Fitting a minibinder to a DUF5611 domain-containing protein

A strand offers backbone hydrogen bonds that need a precisely aligned partner, while nonpolar side chains need a cover of matching shape. This site, on a DUF5611 domain-containing protein from candidate division MSBL1, poses both problems, with strands lying beside a helix.

Target: MSDRKISIFQKKKEDYDIHTVNGAYGGISPRGDFVINFFHEHRDIPEKEEIQIDEKGERESPEEEESYVRDFKVGISLSPEQALNIANWMIEHIEDYKEREEVEE

Starting 70-residue binder: GYYLEFDLRFGNNPLSVLKAFAAMAKAALEEPEEVEQTDDELIVKFKDREYEADLKDKDGYGVRARRRKD

In silico complex, binder last:
Amino acid sequence: MSDRKISIFQKKKEDYDIHTVNGAYGGISPRGDFVINFFHEHRDIPEKEEIQIDEKGERESPEEEESYVRDFKVGISLSPEQALNIANWMIEHIEDYKEREEVEE
Amino acid sequence: GYYLEFDLRFGNNPLSVLKAFAAMAKAALEEPEEVEQTDDELIVKFKDREYEADLKDKDGYGVRARRRKD
Repeated sequence: MSDRKISIFQKKKEDYDIHTVNGAYGGISPRGDFVINFFHEHRDIPEKEEIQIDEKGERESPEEEESYVRDFKVGISLSPEQALNIANWMIEHIEDYKEREEVEE
Repeated sequence: GYYLEFDLRFGNNPLSVLKAFAAMAKAALEEPEEVEQTDDELIVKFKDREYEADLKDKDGYGVRARRRKD
């Protein structure tokens, strides 16, 4: 019996980076692709802050509304079949991980 | 054409997000037998599988999915 060996080379492109994300926006494109635009949503740091001071010289409560910014980091486009396979794969691995961690506590 | 749209925050329930992704991807491949959506969950039934996703939009996540119009 002879064994077969297959080499798979792993390379990173020059612009490879790891992105931190906490949300996604997308859907099925008109061409039928599953499109995911990953973003990191955070509170905006206002460019200007106005401080109101009452008659006693104390700062009044600001009236500004909270605002959030979505920093879109990367978009991916997958065939629906690959999106389904990857999603199911992630579901299975996360469920397995959680089950092991509960047992080992 | 049919367009499913999602706008998701990954909060404390990443499994529901992934189940929604899987359901939407599978819906692009075959027509679901049943789609049920309430304020709190999305249930999508296929011949061989069912996905259930939490839609609670209280702590930074939400899912929006639509059936194909007949």

Every structure and binding outcome here is computed, and none is measured. Each mutant is compared with the parent, the best design so far, and its edits carry forward only if it wins. All edits are to the binder.

Problem: Do p.Phe10Thr, p.Leu15Thr, p.Met24Ser and p.Lys26Ile reduce affinity?

Solution: Yes, predicted affinity falls sharply, and no reliable complex emerges. The parent's loop residue Phe10 covers target Asn22, Gly23, Ala24 and Phe38, while its helical Leu15 meets Ile91, Ile94 and Glu95. Small, polar threonines probably cover these surfaces poorly.

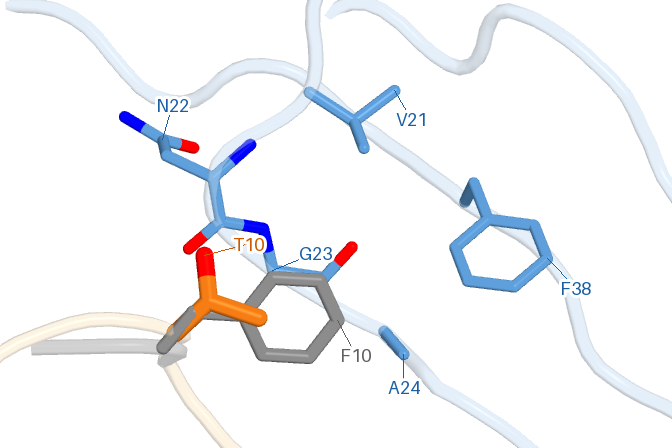
p.Phe10Thr near target Asn22 and Phe38, with the old side chain gray, the new one orange and target residues blue. These views use one predicted model apiece and draw its polar contacts as dashes; the text follows the consensus of the predictions, so the two can differ.

Problem: Might p.Glu5Gly, p.Leu8Ile, p.Phe10Tyr and p.Tyr51Lys be expected to weaken binding?

Solution: Yes, much poorer binding is expected, with no trustworthy pose. The edits remove side chains that hydrogen-bond to target Tyr25 (from Glu5) and Asn88 (from Tyr51). Glycine may also loosen the approach to the binder's first strand.

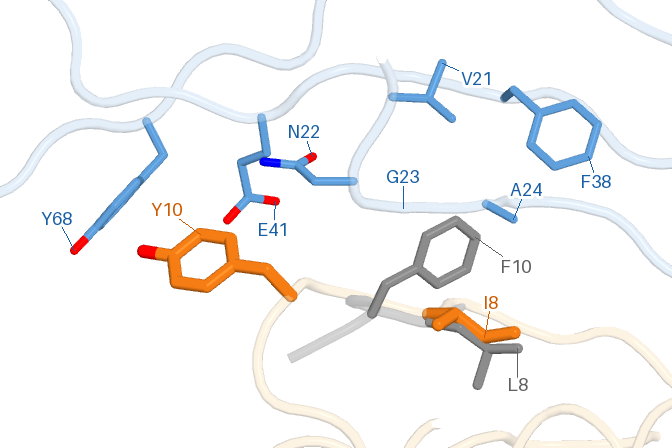
p.Phe10Tyr and p.Leu8Ile near target Asn22, Ala24 and Phe38.

Problem: Do p.Tyr2His, p.Asp7Leu, p.Lys19Pro and p.Ala22Asp favour binding or disfavour it?

Solution: They strongly disfavour it in the model, leaving placement uncertain. Leucine cannot keep Asp7's salt bridge with target Arg70. Proline may kink the binder's helix, and Asp22 brings charge near target Leu84 and Ile91.

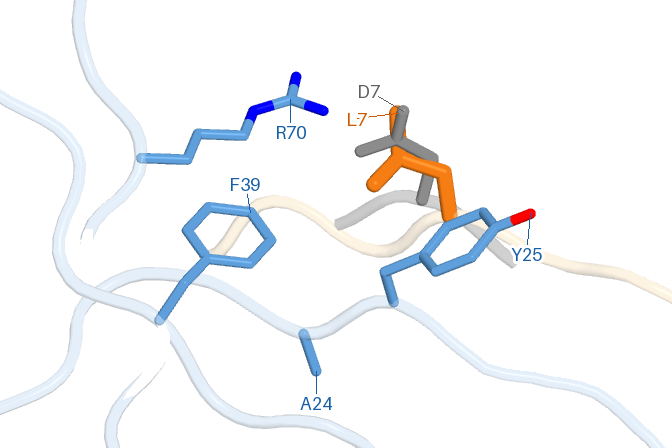
p.Asp7Leu near target Tyr25 and Arg70.

Problem: Are p.Leu4Val, p.Leu15Ile, p.Phe21His and p.Met24Arg expected to enhance affinity or reduce it?

Solution: They are expected to reduce it greatly, and the pose is unresolved. Binder helix positions 21 and 24 face target Phe34, a nonpolar ring that plausibly suits neither polar histidine nor charged arginine.

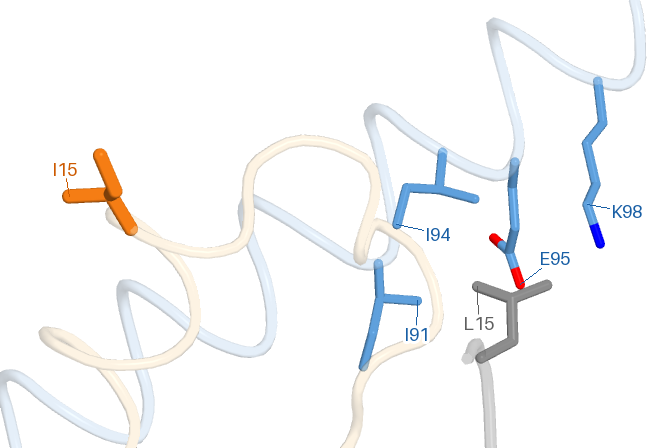
p.Leu15Ile, laid onto the parent's pose, near target Ile91 and Ile94.

Problem: With p.Arg9Ile, p.Ala22Leu, p.Ala25Val and p.Ala28Ile, does the mutant bind more tightly than the parent?

Solution: No, far less tightly by prediction, with no dependable pose. The strand residue Arg9 can no longer pair with target Glu41. The helical alanines sit near target Leu84 or Pro80, where larger groups may prop the surfaces apart.

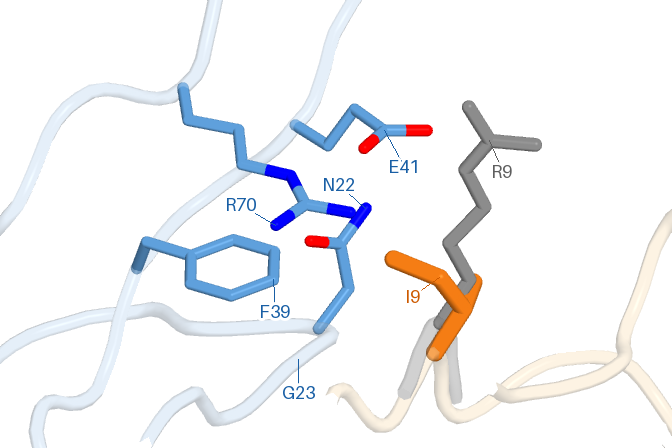
p.Arg9Ile near target Glu41 and Arg70.

Problem: Are p.Asp7Tyr, p.Leu18Ile, p.Lys19Arg and p.Lys26Val bad news for binding?

Solution: Yes, predicted binding suffers badly, and no convincing complex forms. The charge that pairs with target Arg70 is removed. Isoleucine and valine, branched near the backbone, may also suit the binder's helix poorly opposite target Met90 and Leu84.

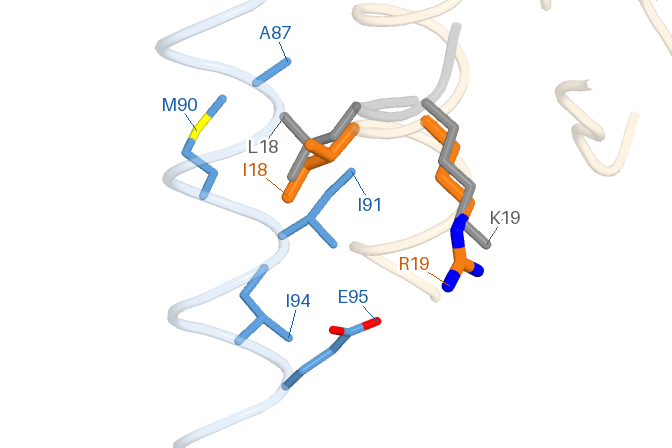
p.Leu18Ile and p.Lys19Arg near target Met90 and Ile91.

Problem: Do p.Leu4Phe, p.Glu5Leu, p.Phe6Ile and p.Leu18Arg lower affinity?

Solution: Yes, computed affinity drops steeply, and the binder finds no clear position. The parent's strand residue Phe6 spreads over target Ala24 through Gly27, Phe34 and Ile36, a reach isoleucine probably lacks. Arg18 also puts charge where leucine meets target Met90 and Ile91.

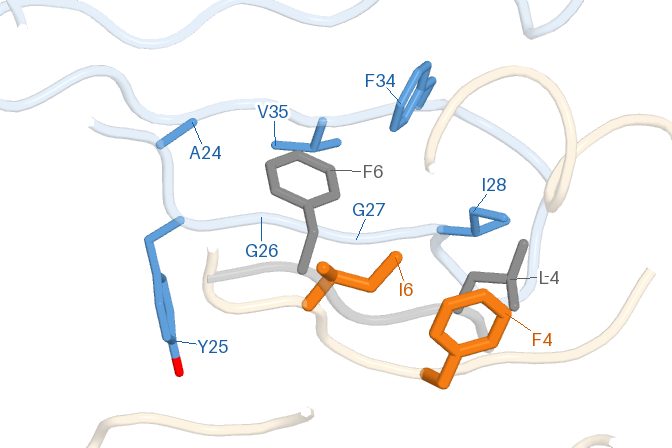
p.Phe6Ile and p.Leu4Phe near target Gly26, Ile28 and Phe34.

Problem: Might the mutant with p.Leu4Thr, p.Leu18Tyr, p.Phe21Gln and p.Ala25Val bind more poorly?

Solution: Yes, far poorer binding is expected, without a credible pose. Polar groups replace nonpolar ones facing target Ile28, Met90 and Phe34, and burying them is probably costly. Val25 may add crowding.

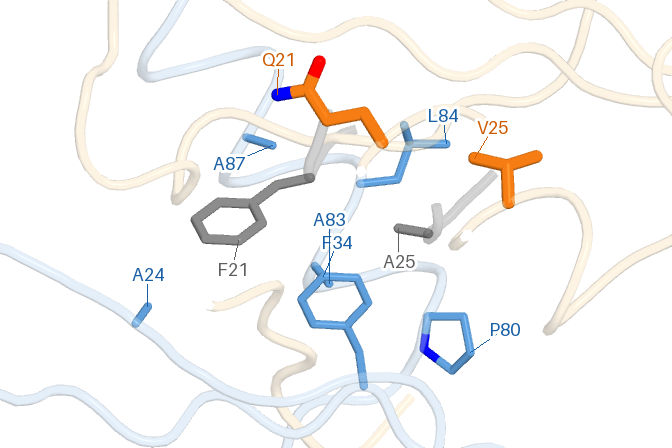
p.Ala25Val and p.Phe21Gln, laid onto the parent's pose, near target Phe34 and Leu84.

Problem: Do p.Pro14Leu, p.Leu18Phe, p.Leu29Ile and p.Ala53Val help binding or hinder it?

Solution: They help in the model, and this mutant becomes the parent. In the binder's helix, Phe18 keeps target Met90 and Ile91 and adds Ile94, which Leu14 also grazes. Ile29 retains target Pro80 and Glu81, while Val53 makes no lasting contact. Binder Phe10 and Phe21 gain target Val21 and Ile36, respectively. Fuller nonpolar coverage may explain the gain, though no edit is tested alone.

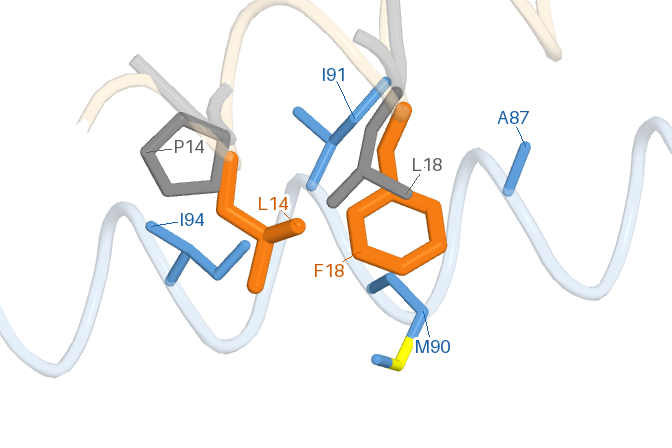
p.Leu18Phe and p.Pro14Leu near target Met90, Ile91 and Ile94.

Problem: Should p.Phe6Ile, p.Asp7Ile, p.Arg9His and p.Leu15Val raise affinity or lower it?

Solution: They are expected to lower it. Ile6 keeps the backbone hydrogen bond to target Gly26 but loses the ring's packing, and Val15 retains only target Ile94. The salt bridges from positions 7 and 9 vanish, and His9's hydrogen bonds to target Glu41 and Arg70 apparently cannot offset these losses.

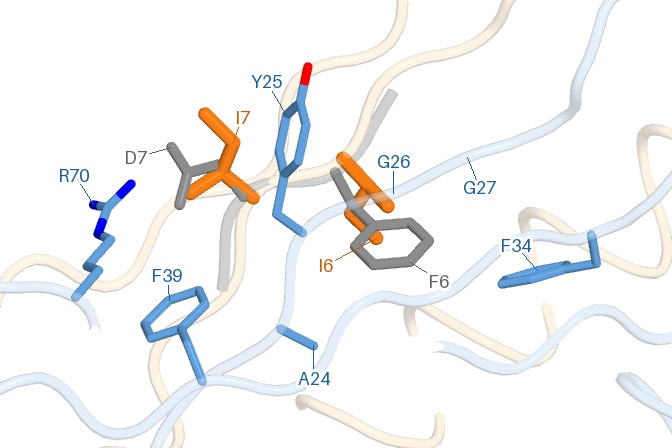
p.Phe6Ile and p.Asp7Ile near target Tyr25, Phe34 and Arg70.

Problem: Do p.Asp7Tyr, p.Phe10His, p.Ala25Arg and p.Ile29Leu give a tighter binder than the parent?

Solution: No, a much weaker one is predicted, with no reliable placement. Arginine is long and charged for the space that binder Ala25 fills against target Phe34, Ala83 and Leu84. Losing Asp7's charge and Phe10's nonpolar ring may compound this.

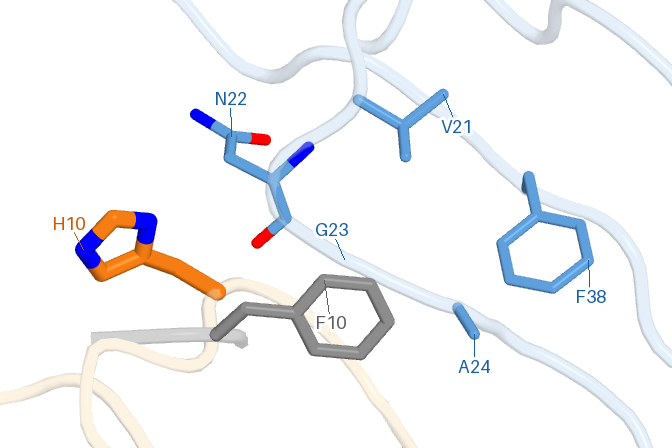
p.Phe10His, laid onto the parent's pose, near target Val21 and Phe38.

Problem: Do p.Met24Val, p.Leu42Met, p.Gly62Ser and p.Ala65Ile spell trouble for binding?

Solution: No, predicted binding rises, and all these edits pass into the new parent. Where Met24 only brushes target Phe34, compact Val24 settles against it and Ile28. Binder Phe21 gains target Ala24, although Leu4 loses its backbone bond to Ile28. Snugger helix packing is a plausible cause, but the other edits, which lack steady target contacts, may act through the fold.

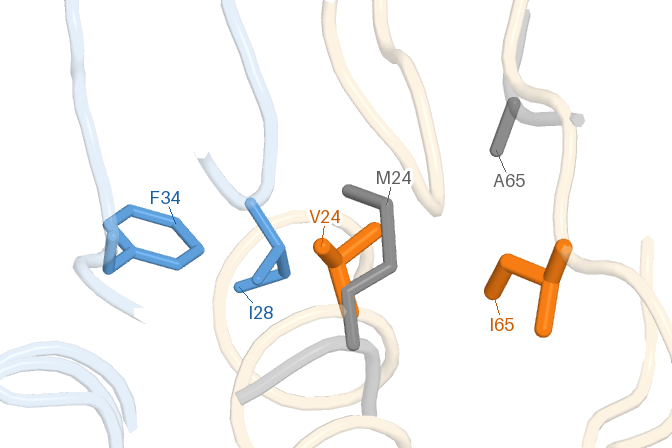
p.Met24Val and p.Ala65Ile, with target Ile28 and Phe34.

Problem: Do p.Phe6Leu, p.Leu8Phe, p.Leu15Ile and p.Lys19Met reduce affinity?

Solution: Yes, modelled affinity decreases. The strand's backbone bonds survive, but Leu6 packs only against target Phe34, and Phe8 adds no packing in return. Ile15 trades target Ile91 and Glu95 for Lys98, while Met19 keeps Ile91. Nonpolar character alone seems insufficient without the matching shape.

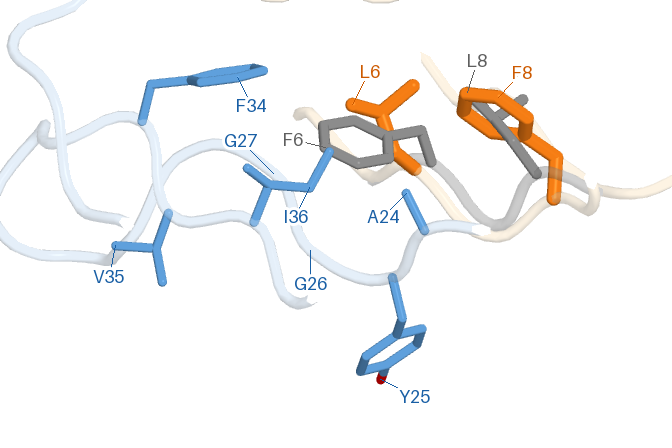
p.Phe6Leu and p.Leu8Phe near target Ala24, Gly26 and Phe34.

Problem: Might p.Arg9His, p.Phe10Tyr, p.Lys19Leu and p.Ala22Gly be expected to impair binding?

Solution: Yes, poorer binding is expected. His9 hydrogen-bonds to target Arg70 but gives up the Glu41 salt bridge. Tyr10 loses its backbone bond to target Asn22 and packs against that residue alone, perhaps because the hydroxyl fits poorly. Leu19 still meets target Ile91, while Gly22 may weaken the binder's helix.

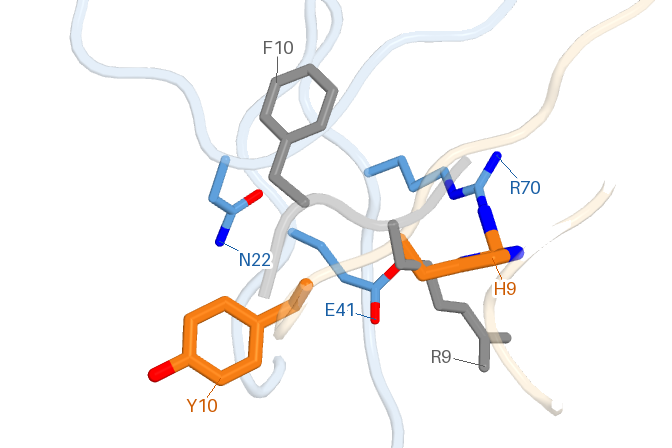
p.Phe10Tyr and p.Arg9His near target Asn22, Glu41 and Arg70, with the parent laid onto the mutant's pose.

Problem: Do p.Phe6His, p.Phe10Trp, p.Phe18Tyr and p.Ile29Phe favour binding or disfavour it?

Solution: They are predicted to disfavour it heavily. His6 holds no stable contact, and Trp10 keeps only target Asn22 and Gly23. Binder Tyr2 also slips off target Tyr25 through Gly27. Tyr18 and Phe29 add target Ile91 and Leu84, respectively, but these helix contacts seemingly cannot rescue the strand.

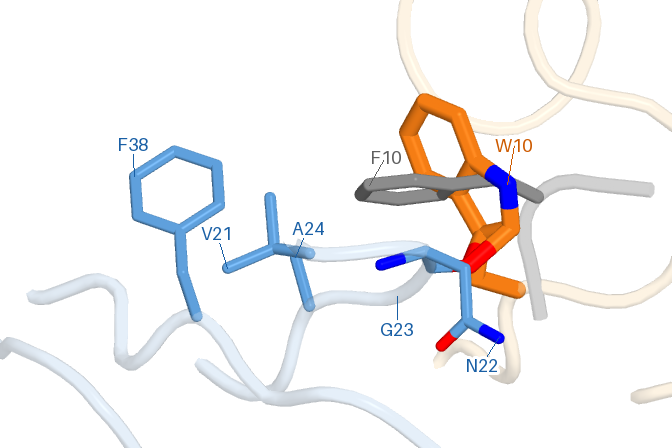
p.Phe10Trp near target Asn22, Gly23 and Phe38.

Problem: Are p.Phe18Leu, p.Met42Leu, p.Glu52Val and p.Ser62Gly expected to be affinity-enhancing or affinity-reducing?

Solution: They are expected to be reducing. Leu18 keeps target Met90 but exchanges Ile94 for Ile91, and binder Tyr2 loses its hold on target Tyr25 through Gly27. This fits a benefit from the longer reach of Phe18, though the other edits, without steady target contacts, could matter too.

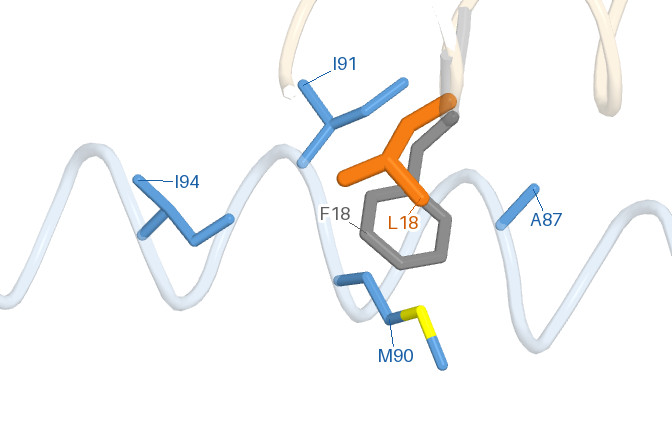
p.Phe18Leu near target Met90, Ile91 and Ile94.

Problem: With p.Tyr3Phe, p.Asp7Trp, p.Val24Phe and p.Ala25Ile, does the mutant bind more tightly than the parent?

Solution: No, far less tightly in the model. Phe3 loses the loop's backbone bond to target Ile28 and its contact with Pro30. Trp7 keeps target Tyr25 but not the Arg70 salt bridge. Ile25 adds target Pro80, yet Phe24 loses Ile28 and Phe34, suggesting too much bulk in this part of the helix.

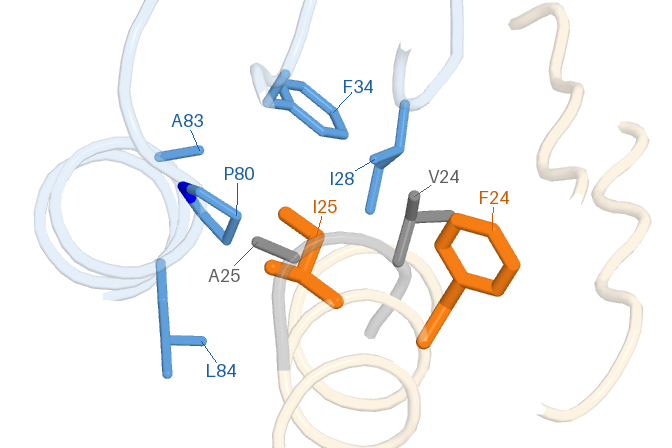
p.Ala25Ile and p.Val24Phe near target Ile28, Phe34 and Leu84.

Problem: Are p.Glu5Leu, p.Arg9Gln, p.Phe18Leu and p.Ala25Gly bad news for binding?

Solution: Yes, predicted binding suffers greatly. Leu5 and Gln9 still touch target Tyr25 and Glu41, respectively, but without the hydrogen bond or salt bridge. Binder positions 15 and 18 both lose target Ile94. Gly25 only skims target Phe34 and Leu84, so alanine's methyl probably fills useful space.

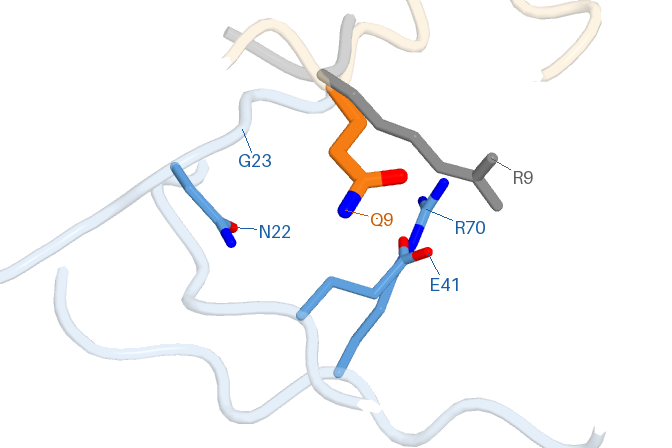
p.Arg9Gln near target Glu41 and Arg70.

Problem: Do p.Tyr2His, p.Asp7Glu, p.Phe10Tyr and p.Phe21Met lower affinity?

Solution: Yes, predicted affinity decreases. His2 loses tyrosine's broad contact with the target's strands and its hydrogen bond to Asn37. Glu7 keeps the charge but not the bridge to target Arg70, so length seems to matter. Tyr10 merely grazes target Asn22, and Met21 trades target Ala24 and Ile36 for Ala83 and Ala87.

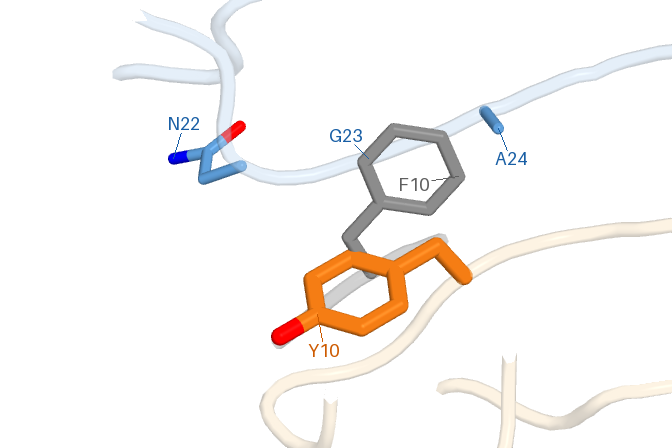
p.Phe10Tyr near target Asn22, Gly23 and Ala24, with the parent laid onto the mutant's pose.

The best design carries p.Pro14Leu, p.Leu18Phe, p.Met24Val, p.Leu29Ile, p.Leu42Met, p.Ala53Val, p.Gly62Ser and p.Ala65Ile. It is predicted to bind far better than the starting design, with a confidently modelled interface.

Final binder: GYYLEFDLRFGNNLLSVFKAFAAVAKAAIEEPEEVEQTDDEMIVKFKDREYEVDLKDKDGYSVRIRRRKD

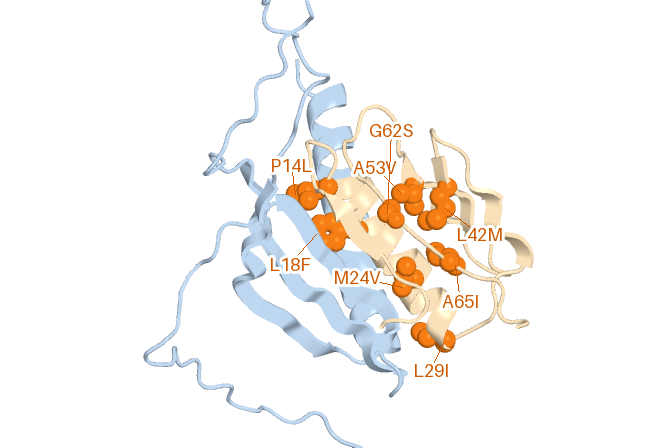
The whole final complex, with the target pale blue, the binder pale orange and side chains that differ from the start as orange spheres.

Because edits come in groups, preferences at single positions are inferences. Along the target's strands, the predictions favour backbone pairing with Asn22, Ala24, Gly26 and Ile28, covered by tyrosine at binder position 2 and phenylalanine at 6 and 10. They favour binder Glu5 and Tyr51 for hydrogen bonds to target Tyr25 and Asn88, and Asp7 and Arg9 for salt bridges to target Arg70 and Glu41.

On the binder's helix, they favour Leu15 and Phe18 against the target's patch of Met90, Ile91 and Ile94, Phe21 and compact Val24 against target Phe34, and small alanines at 25 and 28 near target Leu84 and Pro80. They disfavour replacing the phenylalanines at 6 and 10, even with other rings, breaking the salt bridges, putting charge on the helix's nonpolar face, and making position 25 larger or smaller.